Target, the large subunit of a class III (anaerobic) ribonucleotide reductase from Lactobacillales, or part of it: MIALEEKITILPTLFVEKRDGRRVVFDVDKIDKALHKAADKVMDVTPLVEKRLNALTERIVTEIHSRFPQGVKIYEIQNIVEHELLEAKEYALAEEYITYRTQRDFERSKSDRYQL

Starting design, a 93-residue minibinder: SKKEKEEEKEEEIKALERVLEVINNLKKENKKMYVELERMLKKLEKSGDKSPKTIKLKEKIKKALEDIQEDIALLTPLENLVEEYKQKIKALP

A model of the two together, with the target as the first chain:
């Protein structure tokens, strides 16, 4: 079985358009970390769960590169993650992922509104 | 068994309803924040204060309003997607 890092390394470089219009290199590790953070909150992350999360990351990354080979917006990545979680019937992960990524953006807006 | 399949179906529907509840609560929170920031922006505009600090604050608030509107707009297609999954499960034999 090819390790997740090795399989993903052979994919071409992809750029992400952030909300502010900046273009950054797509980083698979961010998806992996987001899924692990969500999993840590809702389940015991055993070796079997770890294998499941890695398979999800692989499917998500493959889908992003397939659909958006010329570049991807951050919200398109989020939509793919959400779709793949629902397809896999990972409903508890979906709850936590949606909460985490929405509340994080919401908290940022609150902080910025009072700071100069 | 048929009974076990029906119980699994009901559990999946309840899980999807919890996802919908999360989405709805996030929409409510964002709408409340939008109203609050809009009121704050109106007060700053009425003040006529043209100091650099106030100009920067106005710009930050305007950006936050745009971000909140975008967050709300993105939650609607997600809500529809989750509802589609719920309907698919309800339609299973």
């Amino acid at each position: 079985m090819i390790a997740l890092e090795e399989k993903i390394t052979i994919l071409p470089t992809l750029f992400v358009e952030k909300r502010d219009g900046r273009r950054v290199v797509f980083d698979v590790d961010k998806i992996d970390k987001a899924l692990h953070k969500a999993a840590d909150k809702v389940m015991d992350v055993t070796p079997l769960v770890e294998k499941r999360l890695n398979a999800l990351t692989e499917r998500i990354v493959t889908e992003i590169h397939s659909r958006f080979p010329q570049g991807v917006k951050i919200y398109e990545i989020q939509n793919i993650v959400e779709h793949e979680l629902l397809e896999a019937k990972e409903y508890a992960l979906a709850e936590e992922y949606i909460t985490y990524r929405t509340q994080r953006d919401f908290e940022r807006s609150k902080s910025d509104r009072y700071q100069l | 068994s048929k009974k076990e399949k029906e119980e699994e179906k009901e559990e999946e529907i309840k899980a999807l309803e919890r996802v919908l509840e999360v989405i709805n609560n996030l929409k409510k929170e964002n709408k409340k924040m939008y109203v609050e920031l809009e009121r704050m922006l109106k007060k700053l505009e009425k003040s006529g204060d043209k100091s650099p600090k106030t100009i920067k604050l106005k710009e930050k608030i305007k950006k936050a309003l745009e971000d909140i509107q975008e967050d709300i707009a993105l939650l609607t297609p997600l809500e529809n997607l989750v509802e589609e999954y719920k309907q698919k499960i309800k339609a299973l034999p």

The site is mostly helical. The binder's first helix runs from the target's Tyr91 past Glu95, Ile98 and Phe106 to Arg113. Its second helix meets the target's Tyr75, Glu82, His83, Leu86 and Glu87, and the loop residues Arg19 and Leu116.

All structures and outcomes here are computed predictions, unverified by measurement. Each mutant is made from, and compared with, the working design, the best so far. Replacements are always in the binder and are discarded unless stated otherwise.

## Mutant 1

Problem: Is the interaction likely to be reinforced by isoleucine 89 to valine?

Solution: Yes, it is likely reinforced, and this becomes the working design. Ile89, in the second helix, only grazes the target's Tyr91, and valine has no lasting contact. Elsewhere, binder Asp67 engages target Arg19 and binder Val82 meets target Leu86, while binder Glu36 loses its salt bridge to target Arg113. The smaller side chain may let the helix settle differently.

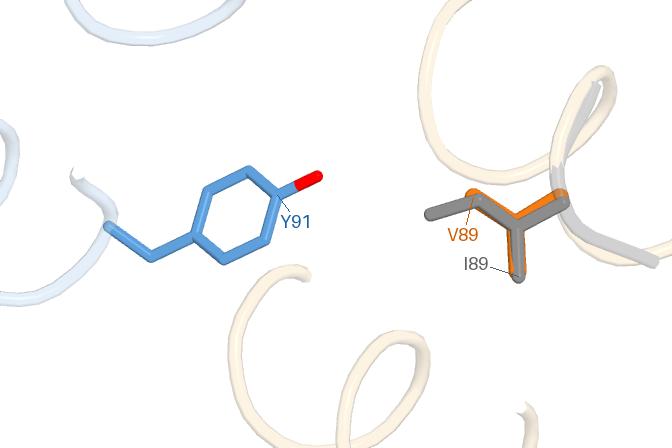
Isoleucine 89 to valine beside Tyr91, with the old side chain gray, the new one orange and the target blue. Throughout, dashed lines are the polar contacts of just the one model drawn; a bond that most other predictions lack is treated as absent in the text.

## Mutant 2

Problem: Would a mutant with alanine 15 to glycine, leucine 37 to glycine and leucine 74 to aspartate be preferred?

Solution: No, the working design is predicted to bind better. The glycines give up packing on the target's Tyr91 and Arg113 and may loosen the first helix. Asp74 trades packing on target Tyr75 for a salt bridge to target Arg19, apparently too little compensation.

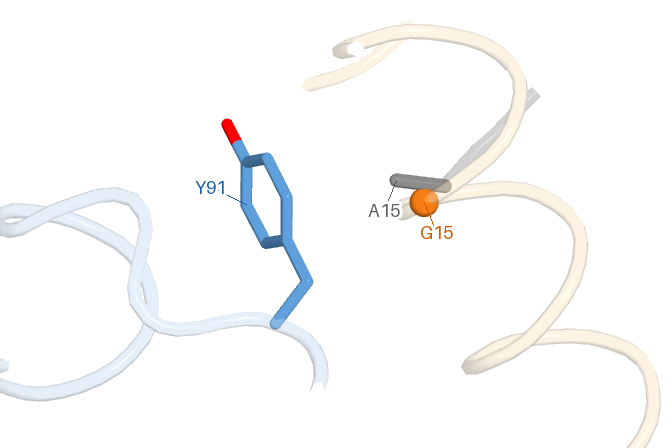
Alanine 15 to glycine near the target's Tyr91.

## Mutant 3

Problem: Should leucine 16 to arginine make binding worse?

Solution: Yes, far worse in the prediction. Leu16 rests against the target's Tyr91, and with arginine no reliable binding arrangement emerges. A long, charged side chain probably suits this hydrophobic contact poorly.

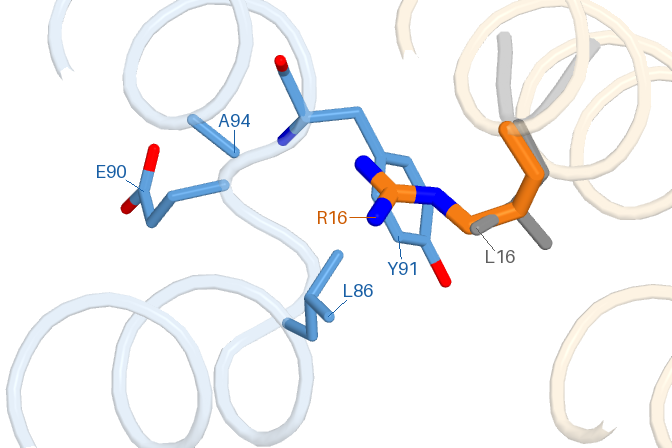
Leucine 16 to arginine, overlaid on the earlier pose, near the target's Leu86, Glu90, Tyr91 and Ala94.

## Mutant 4

Problem: Do arginine 18 to threonine, lysine 60 to threonine and leucine 81 to valine reduce binding?

Solution: Yes, they reduce predicted binding. Thr18 still touches the target's Glu95 but cannot keep the salt bridge. Position 60 moves from target Leu116 to Asp112, and Val81 loses target His83 and scarcely reaches Leu86. Any of these shortenings could contribute.

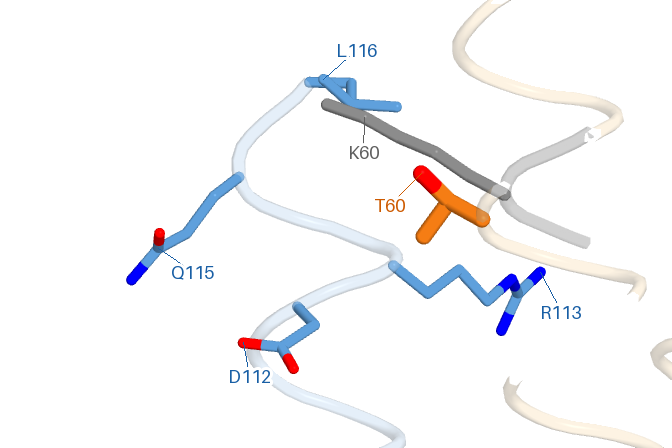
Lysine 60 to threonine near the target's Asp112, Arg113 and Leu116.

## Mutant 5

Problem: Are leucine 16 to histidine, arginine 18 to glutamate and aspartate 71 to arginine likely to reinforce the interaction?

Solution: No, it is likely undermined severely, and the binder cannot be placed with confidence. Both charge reversals would turn salt bridges, to the target's Glu95 and Arg19, into repulsions. Histidine also puts a polar ring where leucine meets target Tyr91.

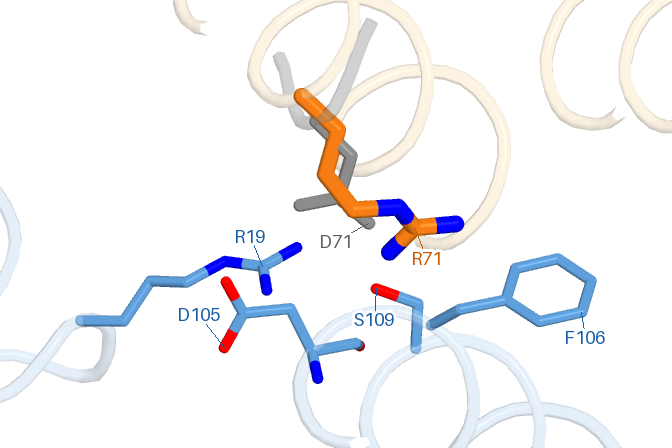
Aspartate 71 to arginine, overlaid on the earlier pose, near the target's Arg19, Asp105 and Ser109.

## Mutant 6

Problem: Would leucine 16 to alanine, asparagine 30 to aspartate and lysine 60 to valine be preferred?

Solution: No, the working design is expected to bind far better, and the mutant's placement is uncertain. Alanine and valine may be too short to keep the packing on the target's Tyr91 and Leu116. Asp30 adds a charge near target Thr102 and Phe106.

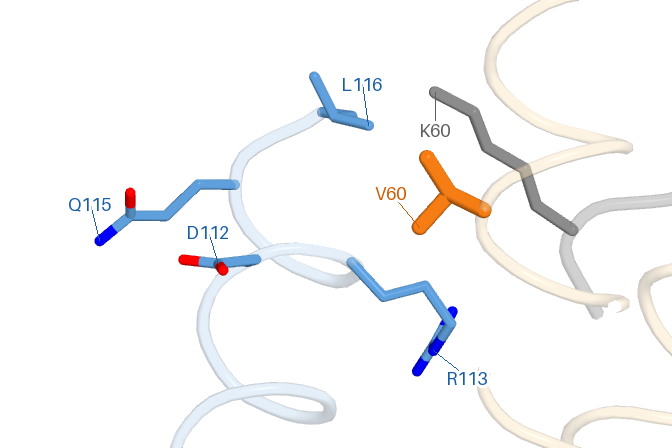
Lysine 60 to valine near the target's Asp112, Arg113 and Leu116.

## Mutant 7

Problem: Should leucine 26 to glycine, aspartate 71 to proline and leucine 75 to methionine weaken binding?

Solution: Yes, predicted binding is weaker. Gly26 surrenders leucine's packing on the target's Ile98 and Thr102, although binder Val22 and Ile23 now reach Ile98. Pro71 loses the salt bridge to target Arg19 and may strain the second helix. Position 75 stays marginal.

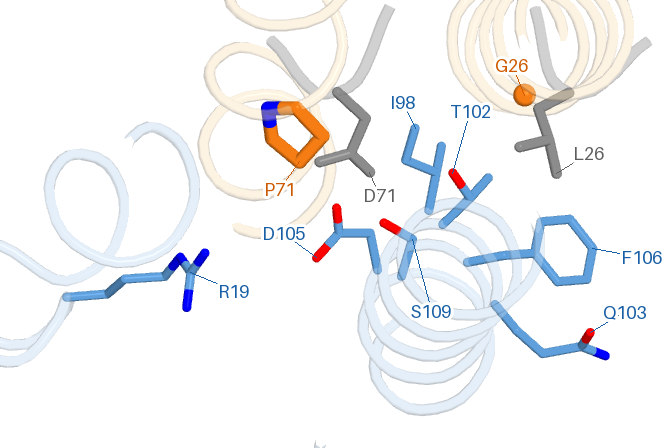
Leucine 26 to glycine and aspartate 71 to proline near the target's Arg19, Ile98, Thr102 and Asp105.

## Mutant 8

Problem: Do glutamate 12 to aspartate, leucine 37 to phenylalanine and aspartate 67 to glutamate reduce binding?

Solution: No, they greatly increase predicted binding, and all three enter the working design. Leu37 touches only the target's Arg113, whereas the broader Phe37 also covers Tyr114 and Leu116. Position 67 switches its salt bridge from target Arg19 to Arg113 and is no longer close to the like charge of Asp112. Asp12 keeps packing on target Tyr91 but loses the hydrogen bond to it and the salt bridge to target Lys89. This mutant alone cannot apportion the gain.

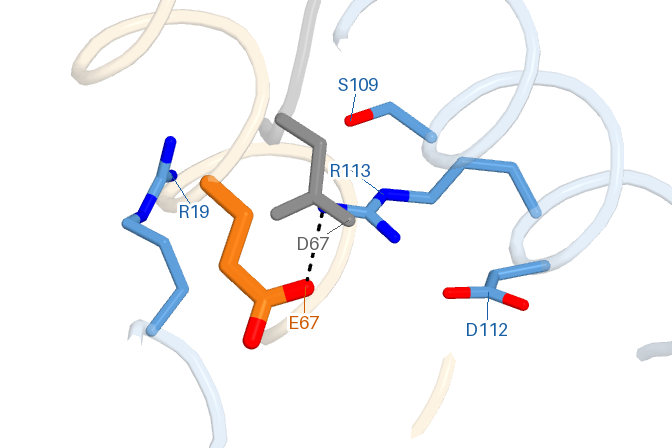
Aspartate 67 to glutamate among the target's Arg19, Ser109, Asp112 and Arg113.

## Mutant 9

Problem: Is the interaction likely to be reinforced by alanine 15 to methionine, isoleucine 23 to leucine and glutamate 29 to glycine?

Solution: No, it is likely left as is. Position 15 exchanges the target's Glu95 for Tyr91 and Ala92, Leu23 gains target Thr102, and Gly29 nearly lets go of target Phe106. Gains and losses may cancel.

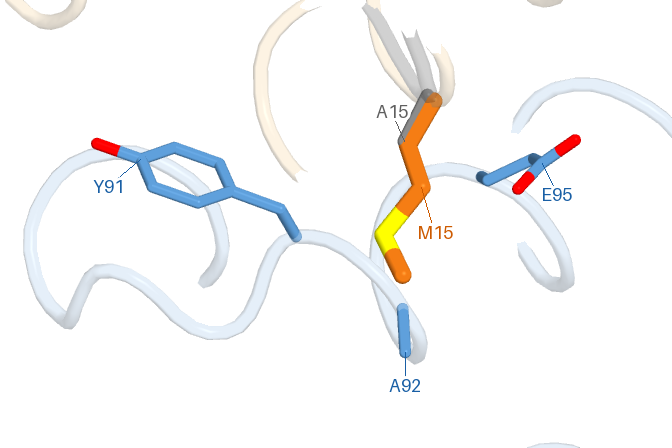
Alanine 15 to methionine near the target's Tyr91, Ala92 and Glu95.

## Mutant 10

Problem: Would leucine 16 to isoleucine, phenylalanine 37 to leucine and leucine 78 to aspartate be preferred?

Solution: No, the working design is predicted to bind far better. Ile16 still meets the target's Tyr91, but Leu37 loses target Tyr114 and Leu116. Asp78 abandons target Ile98 and, despite a salt bridge to Arg101, sits beside the negative Glu82. The binder shifts, breaking its Arg18 salt bridge.

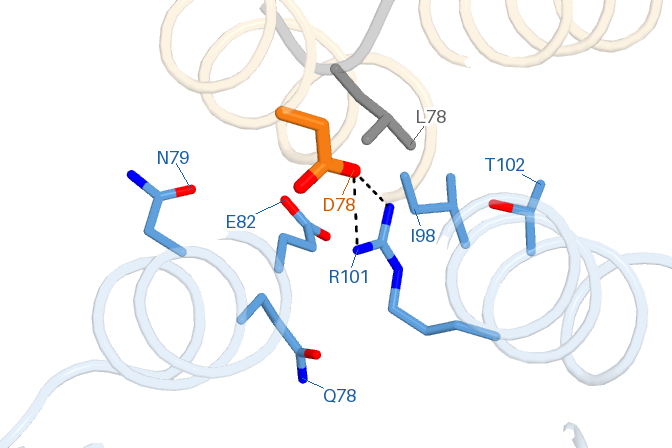
Leucine 78 to aspartate near the target's Glu82, Ile98 and Arg101.

## Mutant 11

Problem: Should phenylalanine 37 to leucine, on its own, make binding worse?

Solution: Yes, far worse in the model. Leucine keeps the target's Arg113 but loses Tyr114 and Leu116, and binder Leu26 and Asn30 lose contacts too. The aromatic ring appears to anchor this end of the first helix, suggesting that it supplies much of the gain in mutant 8.

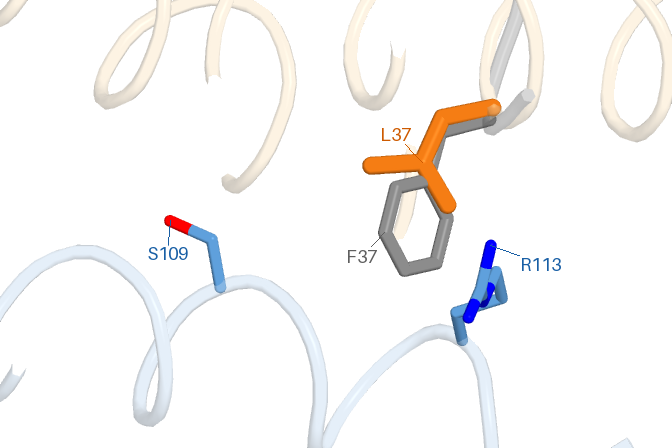
Phenylalanine 37 to leucine near the target's Ser109 and Arg113, with the old binder overlaid on the new pose.

## Mutant 12

Problem: Do aspartate 12 to glutamate, arginine 18 to tyrosine and leucine 74 to phenylalanine reduce binding?

Solution: Yes, predicted binding falls sharply. Glu12 restores polar bonds to the target's Lys89 and Tyr91, and Phe74 stays on target Tyr75, but Tyr18 forfeits the salt bridge to target Glu95. The binder moves, and its Val19 and Val22 lose packing, which may outweigh the restored bonds.

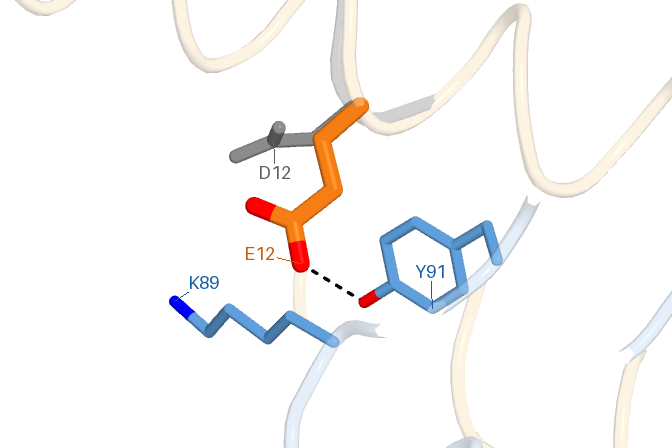
Aspartate 12 to glutamate near the target's Lys89 and Tyr91, with the old binder overlaid on the new pose.

## Mutant 13

Problem: Are glutamate 67 to alanine, isoleucine 68 to valine and leucine 74 to lysine likely to reinforce the interaction?

Solution: No, it is likely about the same. Ala67 packs on the target's Arg113 without the salt bridge, which therefore seems dispensable here. Val68 loses only a glancing contact, and Lys74 keeps target Tyr75, probably through its hydrocarbon stem.

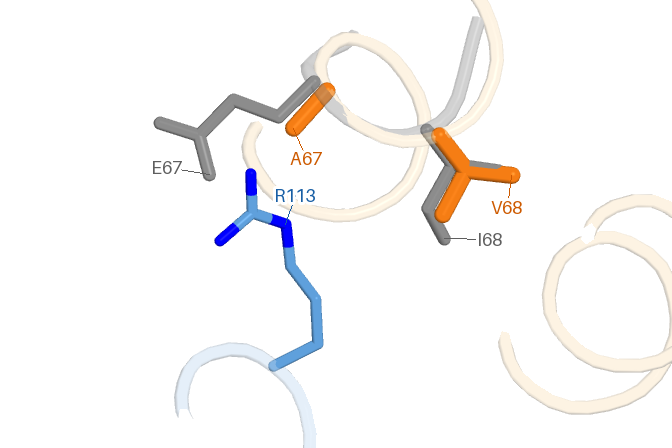
Glutamate 67 to alanine and isoleucine 68 to valine beside the target's Arg113.

## Mutant 14

Problem: Would aspartate 71 to tryptophan be preferred?

Solution: No, the working design is expected to bind better. Tryptophan lies against the target's Asp105, Phe106 and Ser109, but sacrifices a salt bridge to Arg19 and a hydrogen bond to Ser109. This polar spot seems to reward charge pairing over bulk.

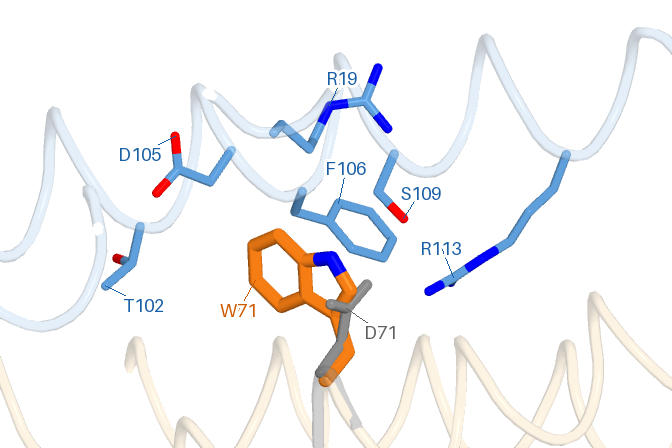
Aspartate 71 to tryptophan among the target's Arg19, Asp105, Phe106 and Ser109.

## Mutant 15

Problem: Should alanine 15 to methionine, on its own, weaken binding?

Solution: Yes, predicted binding is far weaker. Methionine again leaves the target's Glu95 for Tyr91 and Ala92, while binder Val19, Val22 and Leu26 lose contacts with target Ile98 or Gln103. Its bulk may displace the helix. The other replacements in mutant 9 apparently offset this, though how is unclear.

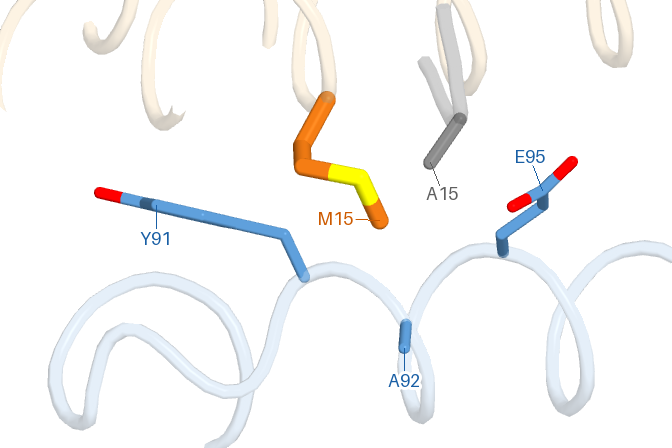
Alanine 15 to methionine beside the target's Tyr91, Ala92 and Glu95.

## Mutant 16

Problem: Do isoleucine 61 to methionine, leucine 75 to glutamate and leucine 78 to glutamate reduce binding?

Solution: Yes, they greatly reduce predicted binding. Positions 61 and 75 have little target contact either way. Glu78, like aspartate before it, pairs with the target's Arg101 but loses Ile98 and approaches Glu82, and the binder shifts. An acid seems a poor substitute for this leucine, although neither acid is tested alone.

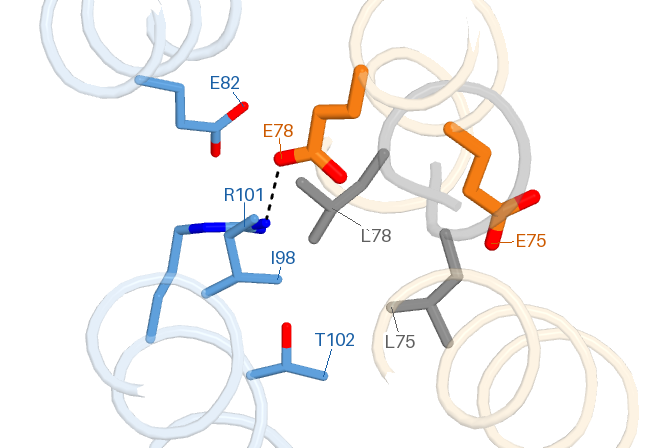
Leucines 75 and 78 to glutamate near the target's Glu82, Ile98, Arg101 and Thr102.

## Mutant 17

Problem: Is the interaction likely to be reinforced by leucine 74 to glutamine?

Solution: No, it is likely unchanged. Glutamine packs on the target's Tyr75 as leucine and lysine do, so this contact seems to tolerate a polar tip.

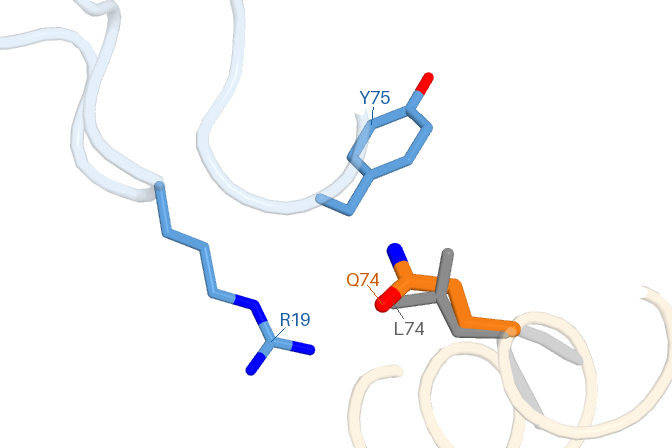
Leucine 74 to glutamine near the target's Arg19 and Tyr75.

## Mutant 18

Problem: Would valine 19 to glutamine, leucine 26 to tyrosine and methionine 33 to tyrosine be preferred?

Solution: No, the working design is predicted to bind far better. Gln19 adds a hydrogen bond to the backbone of the target's Tyr91, but Tyr26 trades target Gln103 for Asp105, and Tyr33 leaves target Arg113 and Tyr114 for Phe106 and Lys110. Binder Glu36 also loses its hydrogen bond to Tyr114. The larger side chains may crowd a close-fitting helix face.

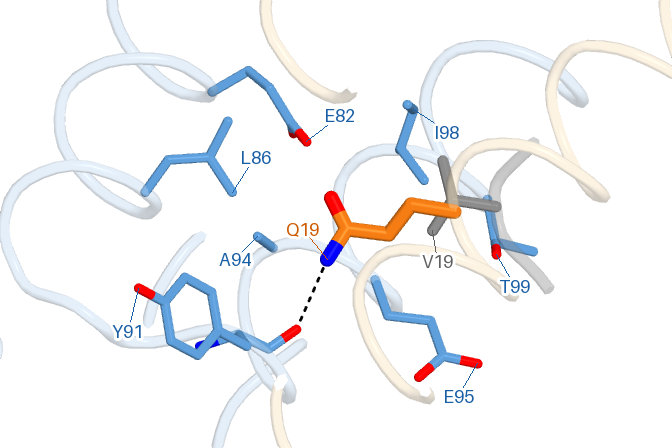
Valine 19 to glutamine near the target's Tyr91, Ala94, Glu95 and Ile98.

## Mutant 19

Problem: Should leucine 16 to methionine, asparagine 30 to leucine and lysine 60 to phenylalanine make binding worse?

Solution: Yes, far worse in the prediction. Met16 keeps the target's Tyr91, but Leu30 only skims target Phe106, and Phe60 moves from target Leu116 to Arg113. The binder slides, costing its Val19 and Val22 contacts. No single cause can be picked out.

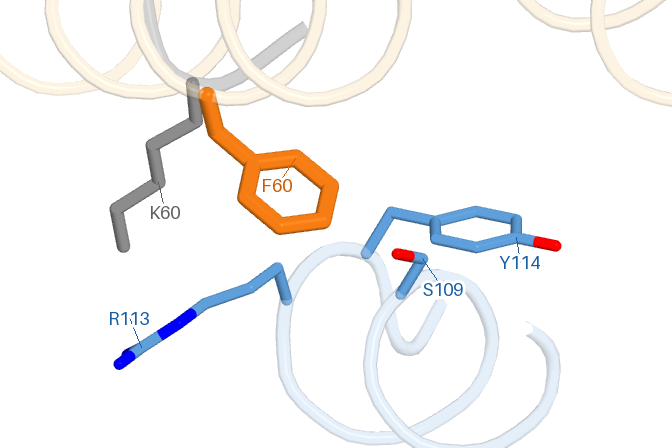
Lysine 60 to phenylalanine near the target's Ser109, Arg113 and Tyr114, with the old binder overlaid on the new pose.

## The final design

The best overall is mutant 8, which carries Asp12, Phe37, Glu67 and Val89. It is predicted to bind far better than the start, with a confidently modelled interface.

Final sequence: SKKEKEEEKEEDIKALERVLEVINNLKKENKKMYVEFERMLKKLEKSGDKSPKTIKLKEKIKKALEEIQEDIALLTPLENLVEEYKQKVKALP

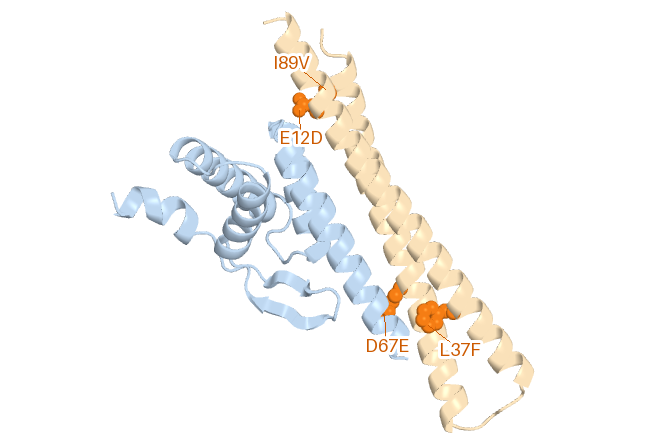
The final complex, with the target pale blue, the binder pale orange and side chains that differ from the start as orange spheres.

The predictions favor a binder held at both ends of its first helix: Phe37 spread across the target's Arg113, Tyr114 and Leu116, and Leu16 against target Tyr91. Every mutant that replaces Leu16 fares far worse, though only arginine is tested alone. Between these anchors, the models favor a small residue at 15 and modest hydrophobic side chains at 19, 26 and 33.

They also favor an acid at binder position 71 for the target's Arg19 and Ser109. Evidence from combined replacements supports Arg18 for target Glu95, Leu78 for target Ile98, and Leu81 for target His83 and Leu86. Positions 67 and 74 appear more forgiving. The predictions argue against acids beside the target's Glu82, reversed salt bridges, glycine in place of a packing leucine, and added bulk that disturbs the fit along the middle of the first helix.